# A nanobody against a Pseudomonadaceae DUF86 protein

The starting design is a 113-residue nanobody that the modelling cannot place on its target with any certainty. That target is a DUF86 domain-containing protein from Pseudomonadaceae, possibly just one domain of it. All the structures and binding outcomes here come from computation, and none has been measured.

Target sequence: MDRLIVERKIDSLQRCLERVRSKTPESVDDLLHDLDLQDVLVLNLSRAVQVCVDIAVHILSERKQPPPETMGKAFDLLAQDGFMDHALAQRLKKSVGFRNLAVHNYDAINWVIVHTIATKHLADFEAFARTVIRQCLDKG

Starting nanobody: QVQLQESGGGLVQAGGSLRLSCAASGNNFEYLIVGWYRQAPGKEREFVAAIFPDGSTVYADSVKGRFTISRDNAKNTVYLQMNSLKPEDTAVYYCASGFREYWGQGTQVTVSS

Modelled complex:
């Protein structure tokens, strides 16, 4: 396992999550009226998803698994390989759906959903990071 | 920006205990993943333990059951309680935020036979 690559990606994930937490307003109404907060949250949530996918693809490559057909499939393959539980994989796949919407159709973003992800679902990214640390960094 | 300072190292007999502290300065401590690493002479730096913002923890197999990582957000401090110390635990211990982003100078732990 190339620990340096994984560690740098986890650092990037932490930076994204910290930005989201520090910039998320208490109410969705404040988010709706602040274009700068909107941009910060979408950028950092989208990057957090992408970083998790990049880590997943890296792990699959080192474990000689077939390359995933889609970003969401990366998490399915990790769960099938026993790396992570299936429930977490399904939650992370939903975040891929958000990232794809944010990248390809920004005008269709539902800011209530963004606020909900930012306040209630960041734990999914942290659970993935914990799993990566436990399985990839423990062996020094 | 976060600055981290380790303290609490020293010389201890095998089987003894030490408590290391990692004091953080700067904003957003409550949102940080904080980890402990160690490096023995002639060896690569190795992961010891990490604590997440939600309080969940991860331990290296070599320390599981003997070491406990905790955080006190009111004091901006992360602790590593080290029990049942072995000579193999002798190393410089570093705390870090983001695994490779910020490091202190380390604190020496020496476990004598």
């Amino acid at each position: 396992m190339d620990r340096l690559i994984v560690e740098r990606k986890i650092d990037s994930l932490q930076r994204c999550l910290e930005r989201v937490r520090s910039k998320t307003p208490e109410s969705v109404d404040d988010l709706l009226h602040d274009l700068d907060l909107q941009d910060v949250l979408v950028l950092n949530l989208s990057r957090a998803v992408q970083v998790c996918v990049d880590i997943a693809v890296h792990i699959l490559s080192e474990r000689k698994q077939p390359p995933p057909e889609t970003m969401g499939k990366a998490f399915d393959l990790l769960a099938q390989d026993g790396f992570m539980d299936h429930a977490l994989a399904q939650r992370l796949k939903k975040s891929v759906g958000f990232r794809n919407l944010a990248v390809h159709n920004y005008d269709a973003i539902n800011w209530v959903i963004v606020h909900t992800i930012a306040t209630k679902h960041l734990a999914d990214f942290e659970a993935f990071a914990r799993t990566v640390i436990r399985q990839c960094l423990d062996k020094g | 920006q976060v600055q981290l300072q380790e303290s609490g190292g020293g010389l201890v007999q095998a089987g003894g205990s030490l408590r290391l502290s990692c004091a953080a300065s700067g904003n957003n401590f409550e949102y940080l993943i904080v980890g402990w690493y160690r490096q023995a002479p002639g060896k690569e730096r190795e992961f010891v333990a990490a604590i997440f913002p939600d309080g969940s923890t991860v331990y290296a197999d070599s320390v599981k059951g003997r070491f406990t990582i905790s955080r006190d957000n009111a004091k901006n401090t992360v602790y590593l309680q080290m029990n049942s110390l072995k000579p193999e635990d002798t190393a410089v211990y570093y705390c870090a935020s983001g695994f490779r982003e910020y490091w202190g100078q380390g604190t020496q732990v020496t476990v004598s036979s």

Numbering runs sequentially along each chain, without an antibody scheme. Each variant is built on the incumbent, the best design so far, and compared with it. Changes are always in the nanobody.

## CDR2 and the aromatic residues

Glutamine in place of Ser56, in CDR2, is predicted to be helpful, and this variant becomes the incumbent. The nanobody now has a defined position, with Gln56 resting against the target's Arg130. The longer side chain may supply useful reach, though there is no reliable earlier pose for comparison.

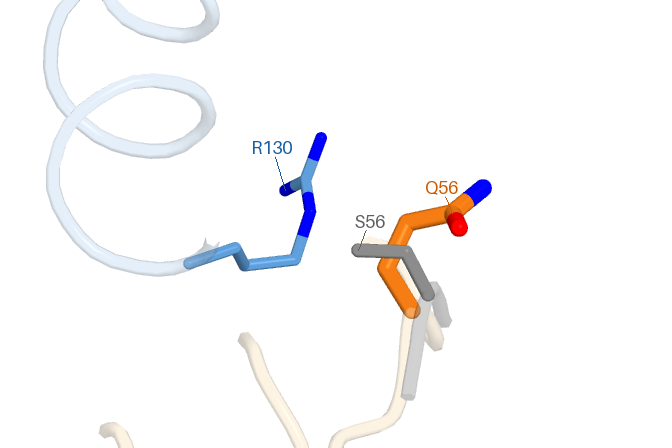
Glutamine in place of Ser56 beside Arg130, with the old side chain gray, the new one orange and the target's residues blue. Here and below, any dashes link polar atoms that lie close in one sampled model; some don't hold up in repeat predictions, and the text doesn't count them.

Tyrosine in place of Phe99, in CDR3, is predicted to be very harmful. The incumbent's phenylalanine lies against the target's Glu7, Ile10 and Ile133, and its backbone hydrogen-bonds to Asp11. With only a hydroxyl added, the placement becomes uncertain, which the contacts do not explain.

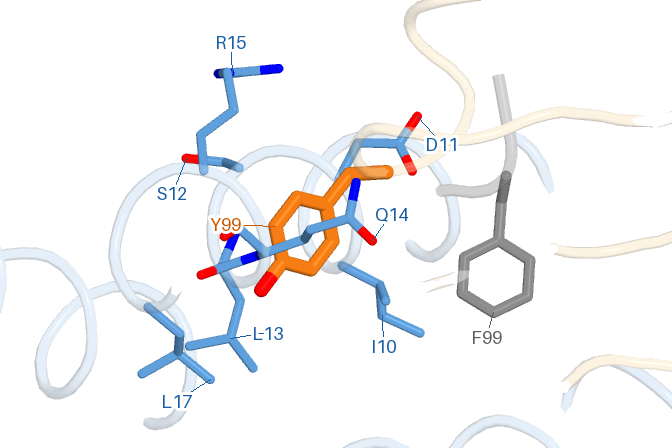
Tyrosine in place of Phe99, laid onto the earlier pose near the target's Ile10, Asp11 and Gln14.

Tryptophan in place of Phe52, together with glycine in place of Phe99, is also predicted to do great harm. In CDR2, Phe52 covers the target's Glu126, Ala129, Arg130 and Ile133, so both phenylalanines meet that isoleucine. Enlarging one ring could crowd the interface and deleting the other could leave a hole. Either might account for the loss of a dependable pose.

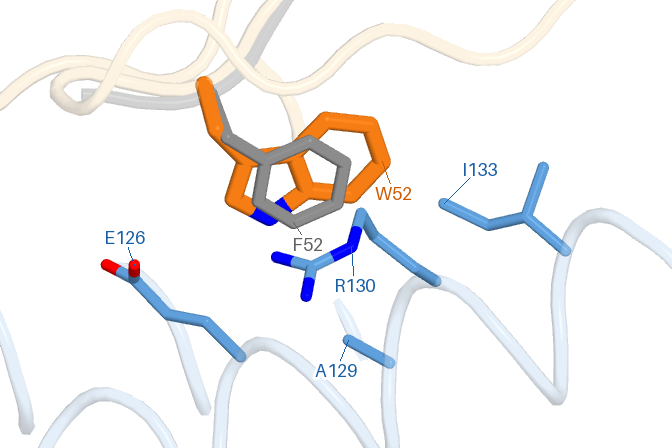
Tryptophan in place of Phe52, laid onto the earlier pose beside the target's Glu126, Ala129, Arg130 and Ile133.

## Polar contacts across the loops

Proline in place of Ile33 with glycine in place of Arg100 is predicted to be severely harmful. Ile33, in CDR1, touches the target's Gln14 and hydrogen-bonds to it through the backbone. Arg100, in CDR3, forms a salt bridge with the target's Glu7 and a backbone hydrogen bond to Asp11. Proline has no amide hydrogen and glycine no charge, so either could be why the complex is no longer well defined.

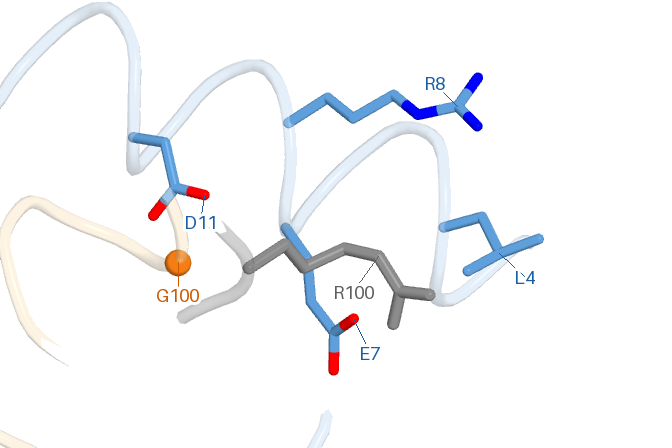
Glycine in place of Arg100, laid onto the earlier pose with the target's Leu4, Glu7, Arg8 and Asp11.

Aspartate in place of both Asn28 and Pro53 is predicted to be very harmful too. Asn28, in CDR1, hydrogen-bonds to the target's Glu18, while Pro53, in CDR2, sits against its Glu126. Each change brings an acid toward an acid, so repulsion is a plausible reason that no clear pose emerges, although the two effects cannot be separated.

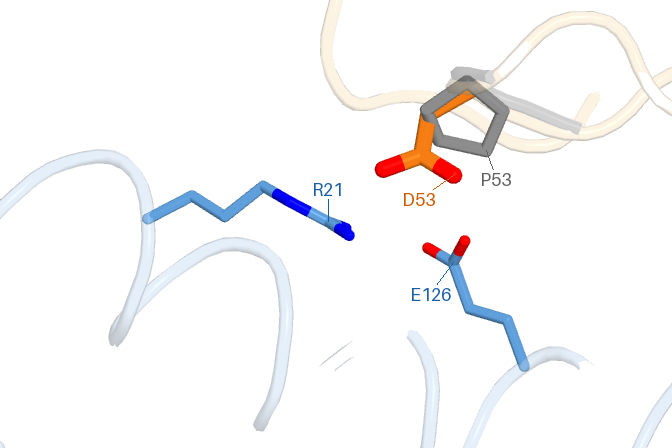
Aspartate in place of Pro53, laid onto the earlier pose near the target's Arg21 and Glu126.

## CDR3 and the edge of CDR2

Tryptophan in place of Thr57, combined with tyrosine in place of Phe99, is predicted to be helpful, and both are carried forward. Thr57 only grazes the target's Arg134, and the tryptophan does little more, brushing Arg130 as well. Tyr99 keeps the ring's contacts with the target's Glu7, Ile10 and Ile133 and extends to Leu137, while the nanobody's Tyr31 gains a backbone hydrogen bond to the target's Gln14. Tyrosine alone fared badly, so its effect seems to depend on the rest of the design.

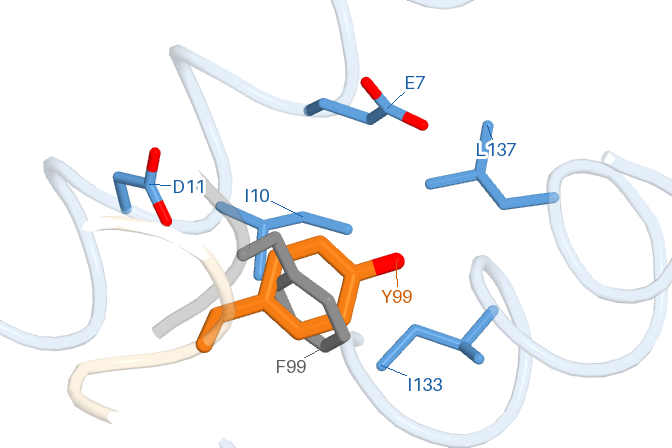
Tyrosine in place of Phe99 among the target's Glu7, Ile10, Asp11, Ile133 and Leu137.

Lysine in place of Arg100 is predicted to help further, giving a new incumbent. It preserves the salt bridge to the target's Glu7 and the backbone bond to Asp11, and adds a salt bridge to Asp138, despite lying near Arg3. The framework joins in, with Tyr37 hydrogen-bonding to the target's Asp138, and the nanobody's Asp54 moves away from the like charge of the target's Glu126. The compact amine may fit between Glu7 and Asp138 better than arginine's broad head does.

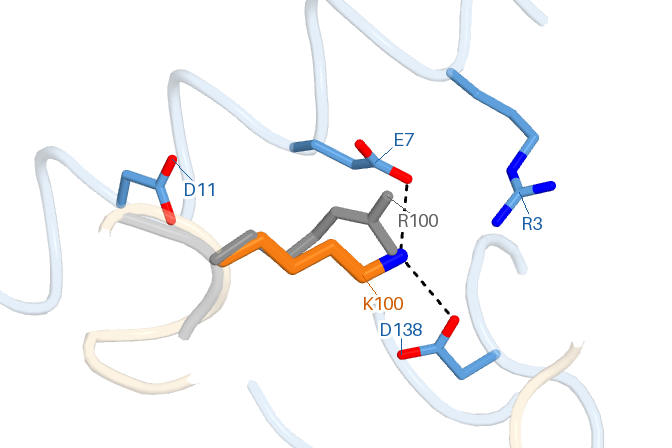
Lysine in place of Arg100 with the target's Arg3, Glu7, Asp11 and Asp138.

Valine in place of Tyr59, in CDR2, is predicted to be strongly harmful. The tyrosine just skims the target's Gly140 and the valine just skims Asp138, so direct contacts explain little. Elsewhere, Ile33 loses its backbone bond to the target's Gln14, Tyr37 loses its packing against the target's Asp138, and Asp54 returns toward the target's Glu126. Tyr59 may therefore support the binding surface indirectly.

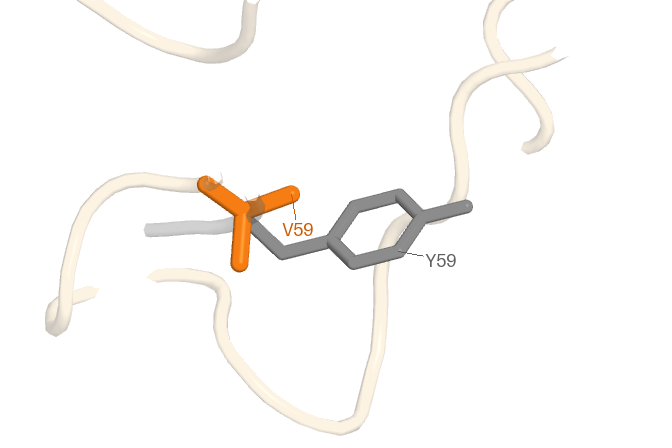
Valine in place of Tyr59, with no target residue close enough to draw.

Histidine in place of Gly98, in CDR3, is predicted to be very harmful and leaves the placement unresolved. The glycine makes only glancing contact with the target's Asp11 and Gln14. There may be no room for a side chain here, or the loop may need glycine's backbone freedom.

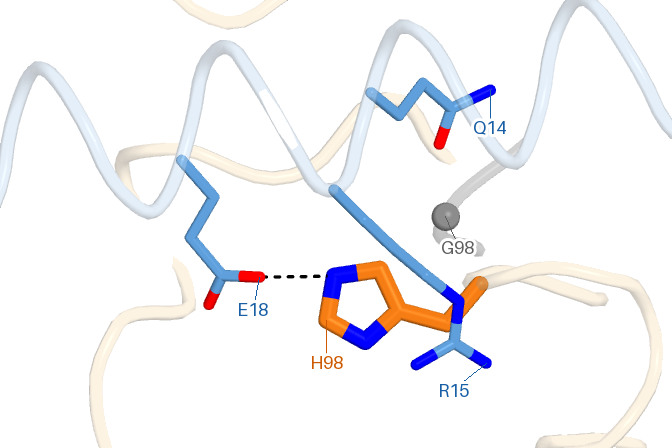
Histidine in place of Gly98 near the target's Gln14, Arg15 and Glu18.

Threonine in place of Trp57 is predicted to be harmless but no improvement, so the incumbent keeps its tryptophan. The indole has only a faint contact with the target's Arg134, and threonine has no consistent partner. Tryptophan arrived alongside Tyr99, yet with Lys100 present it appears dispensable.

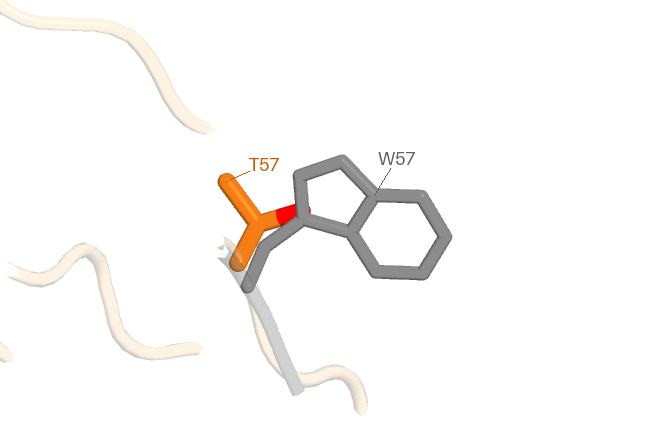
Threonine in place of Trp57, with no target residue near enough to show.

For lysine in place of Tyr99, the prediction is severe harm. By now the tyrosine lies against the target's Glu7, Ile10, Ile133 and Leu137, and hydrogen-bonds to Asp138 as well as, through its backbone, to Asp11. The lysine variant finds no convincing pose. Despite the nearby acids, a flexible, charged chain is probably a poor cover for this hydrophobic patch.

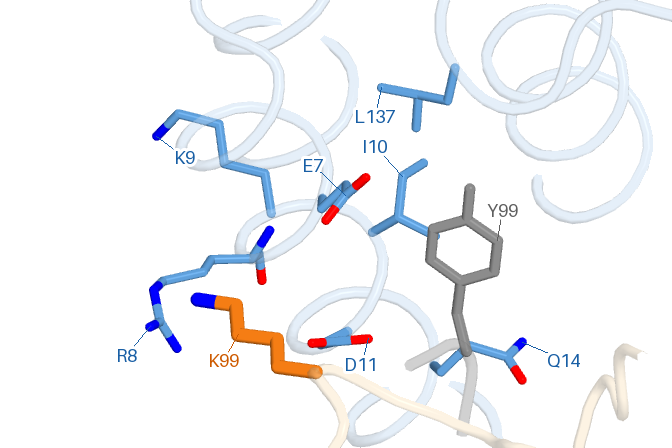
Lysine in place of Tyr99, laid onto the earlier pose near the target's Glu7, Ile10, Asp11 and Leu137.

Asparagine in place of Ile33 with glutamate in place of Gly98 is predicted to be very harmful, again without a trustworthy pose. Both original residues face the target's Gln14. Asparagine gives up a hydrophobic side chain, while glutamate adds bulk and negative charge near the target's Asp11. The histidine result makes position 98 a suspect, but does not clear position 33.

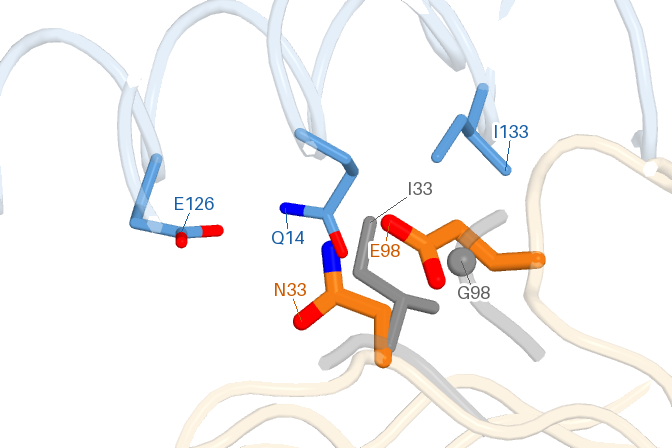
Glutamate in place of Gly98 and asparagine in place of Ile33, laid onto the earlier pose with the target's Gln14, Glu126 and Ile133.

## The charged flanks and the rings between them

Serine in place of Gln56 is predicted to be helpful, and the incumbent takes back its original residue. Where glutamine leans on the target's Arg130, serine hydrogen-bonds to Arg134. The nanobody's Phe52 and Asp54 gain packing against those arginines, while CDR1 gives up some contact with the target's Glu18 and Ser22. Glutamine helped at the outset, but with the later changes in place a short side chain may let CDR2 settle closer.

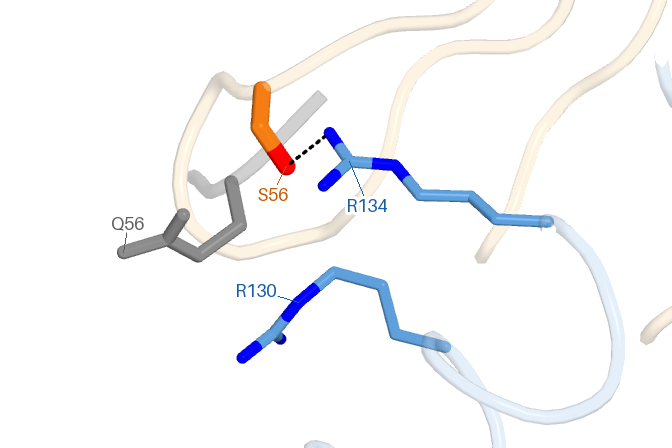
Serine in place of Gln56 beside the target's Arg130 and Arg134.

Arginine in place of Glu101, in CDR3, is predicted to do substantial harm. The glutamate forms a salt bridge with the target's Arg15 and a backbone hydrogen bond to Asp11. Arginine pairs with the target's Asp11 and Glu18 instead, but loses that backbone bond and sits beside the positive Arg15. The pose shifts and the nanobody's Asn28 lets go of Glu18, so the new salt bridges seem to cost more than they return.

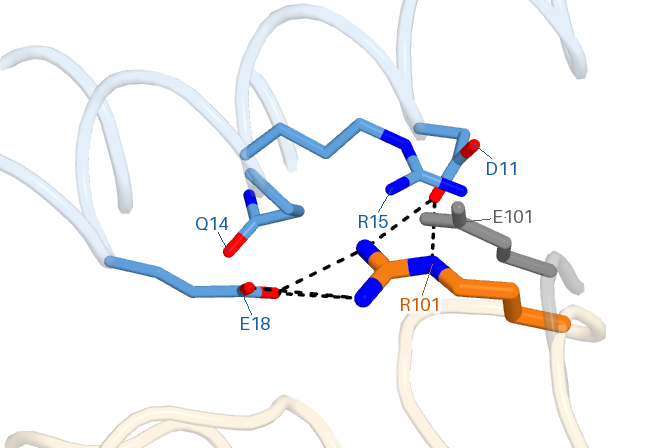
Arginine in place of Glu101 among the target's Asp11, Gln14, Arg15 and Glu18.

Phenylalanine in place of Tyr59 plus histidine in place of Lys100 is predicted to be highly harmful, with no settled placement. Histidine is shorter and mostly neutral, so it is unlikely to sustain lysine's salt bridges to the target's Glu7 and Asp138. Position 59 has also proved sensitive despite its slight contact, so the missing hydroxyl may contribute.

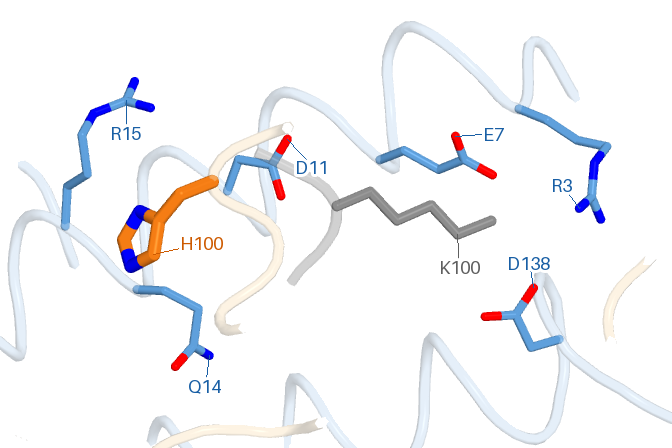
Histidine in place of Lys100, laid onto the earlier pose near the target's Arg3, Glu7, Asp11 and Asp138.

Alanine in place of Tyr99 is predicted to be very harmful, and the pose becomes uncertain. A methyl group can neither cover the target's Ile10, Ile133 and Leu137 nor hydrogen-bond to Asp138. Taken with the lysine result, this suggests that the site needs a ring.

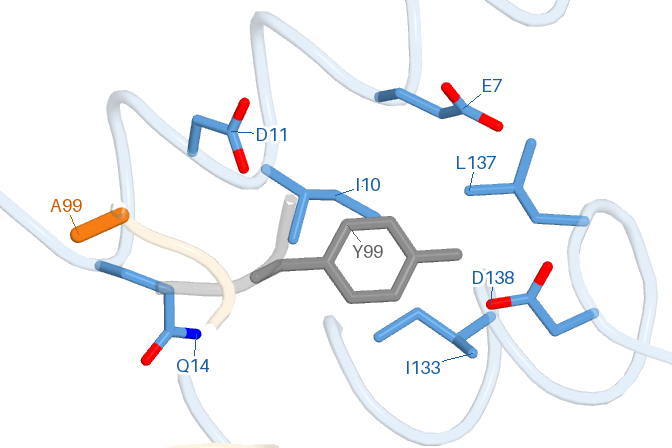
Alanine in place of Tyr99, laid onto the earlier pose facing the target's Ile10, Ile133, Leu137 and Asp138.

Leucine in place of Phe52 with proline in place of Asp54 is predicted to be severely harmful. Phe52 lies against the target's Arg130, Ile133 and Arg134, and Asp54 forms a salt bridge with Arg130. The variant removes both the flat ring and the complementary charge, and proline may distort CDR2. It has no reliable pose, and neither change can be singled out.

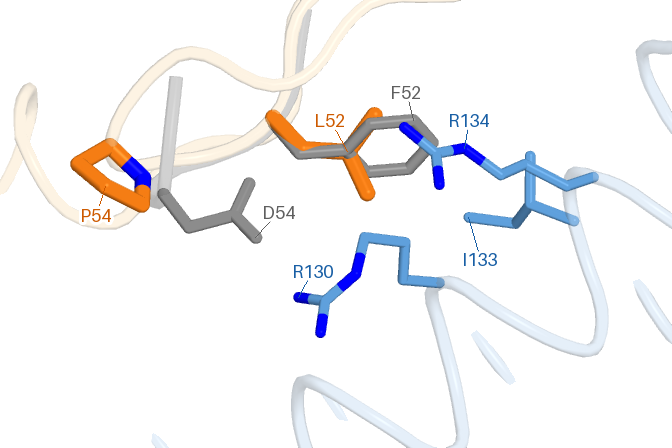
Leucine in place of Phe52 and proline in place of Asp54, laid onto the earlier pose with the target's Arg130, Ile133 and Arg134.

## What this target wants

The best design differs from the start by Trp57, Tyr99 and Lys100. It is predicted to bind far better, with a well-defined interface.

Final nanobody: QVQLQESGGGLVQAGGSLRLSCAASGNNFEYLIVGWYRQAPGKEREFVAAIFPDGSWVYADSVKGRFTISRDNAKNTVYLQMNSLKPEDTAVYYCASGYKEYWGQGTQVTVSS

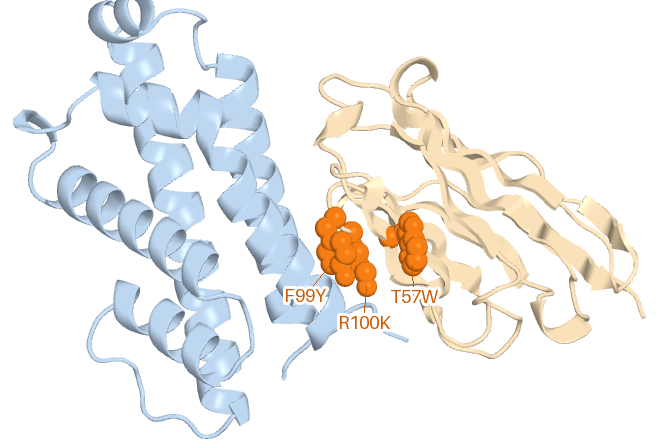
The final complex, with the target pale blue, the nanobody pale orange and the side chains that differ from the start as orange spheres.

The predictions favor an aromatic residue at nanobody position 99 over the target's Ile10, Ile133 and Leu137, with tyrosine also reaching Asp138 in the final setting. Beside it, they favor Lys100 between the target's Glu7 and Asp138, and Glu101 opposite its Arg15. The backbone of this CDR3 stretch hydrogen-bonds to the target's Asp11.

In CDR2, the favored design presents Phe52, an acidic Asp54 and a small, polar Ser56 to the target's Arg130 and Arg134, while position 57 takes threonine about as well as tryptophan. In CDR1, Asn28 meets the target's Glu18 and Ile33 meets its Gln14 and Ile133. Framework residues Tyr37 and Phe47 lie against the target's Asp138.

The predictions argue against losing the ring at 99, reversing the charge at 101, adding bulk at Gly98 or shrinking Tyr59, even though those last two residues hardly contact the target. Less certainly, since the evidence comes from paired changes, they discourage replacing Phe52 or Ile33, removing the positive charge at 100, and placing acids opposite the target's Glu18 and Glu126.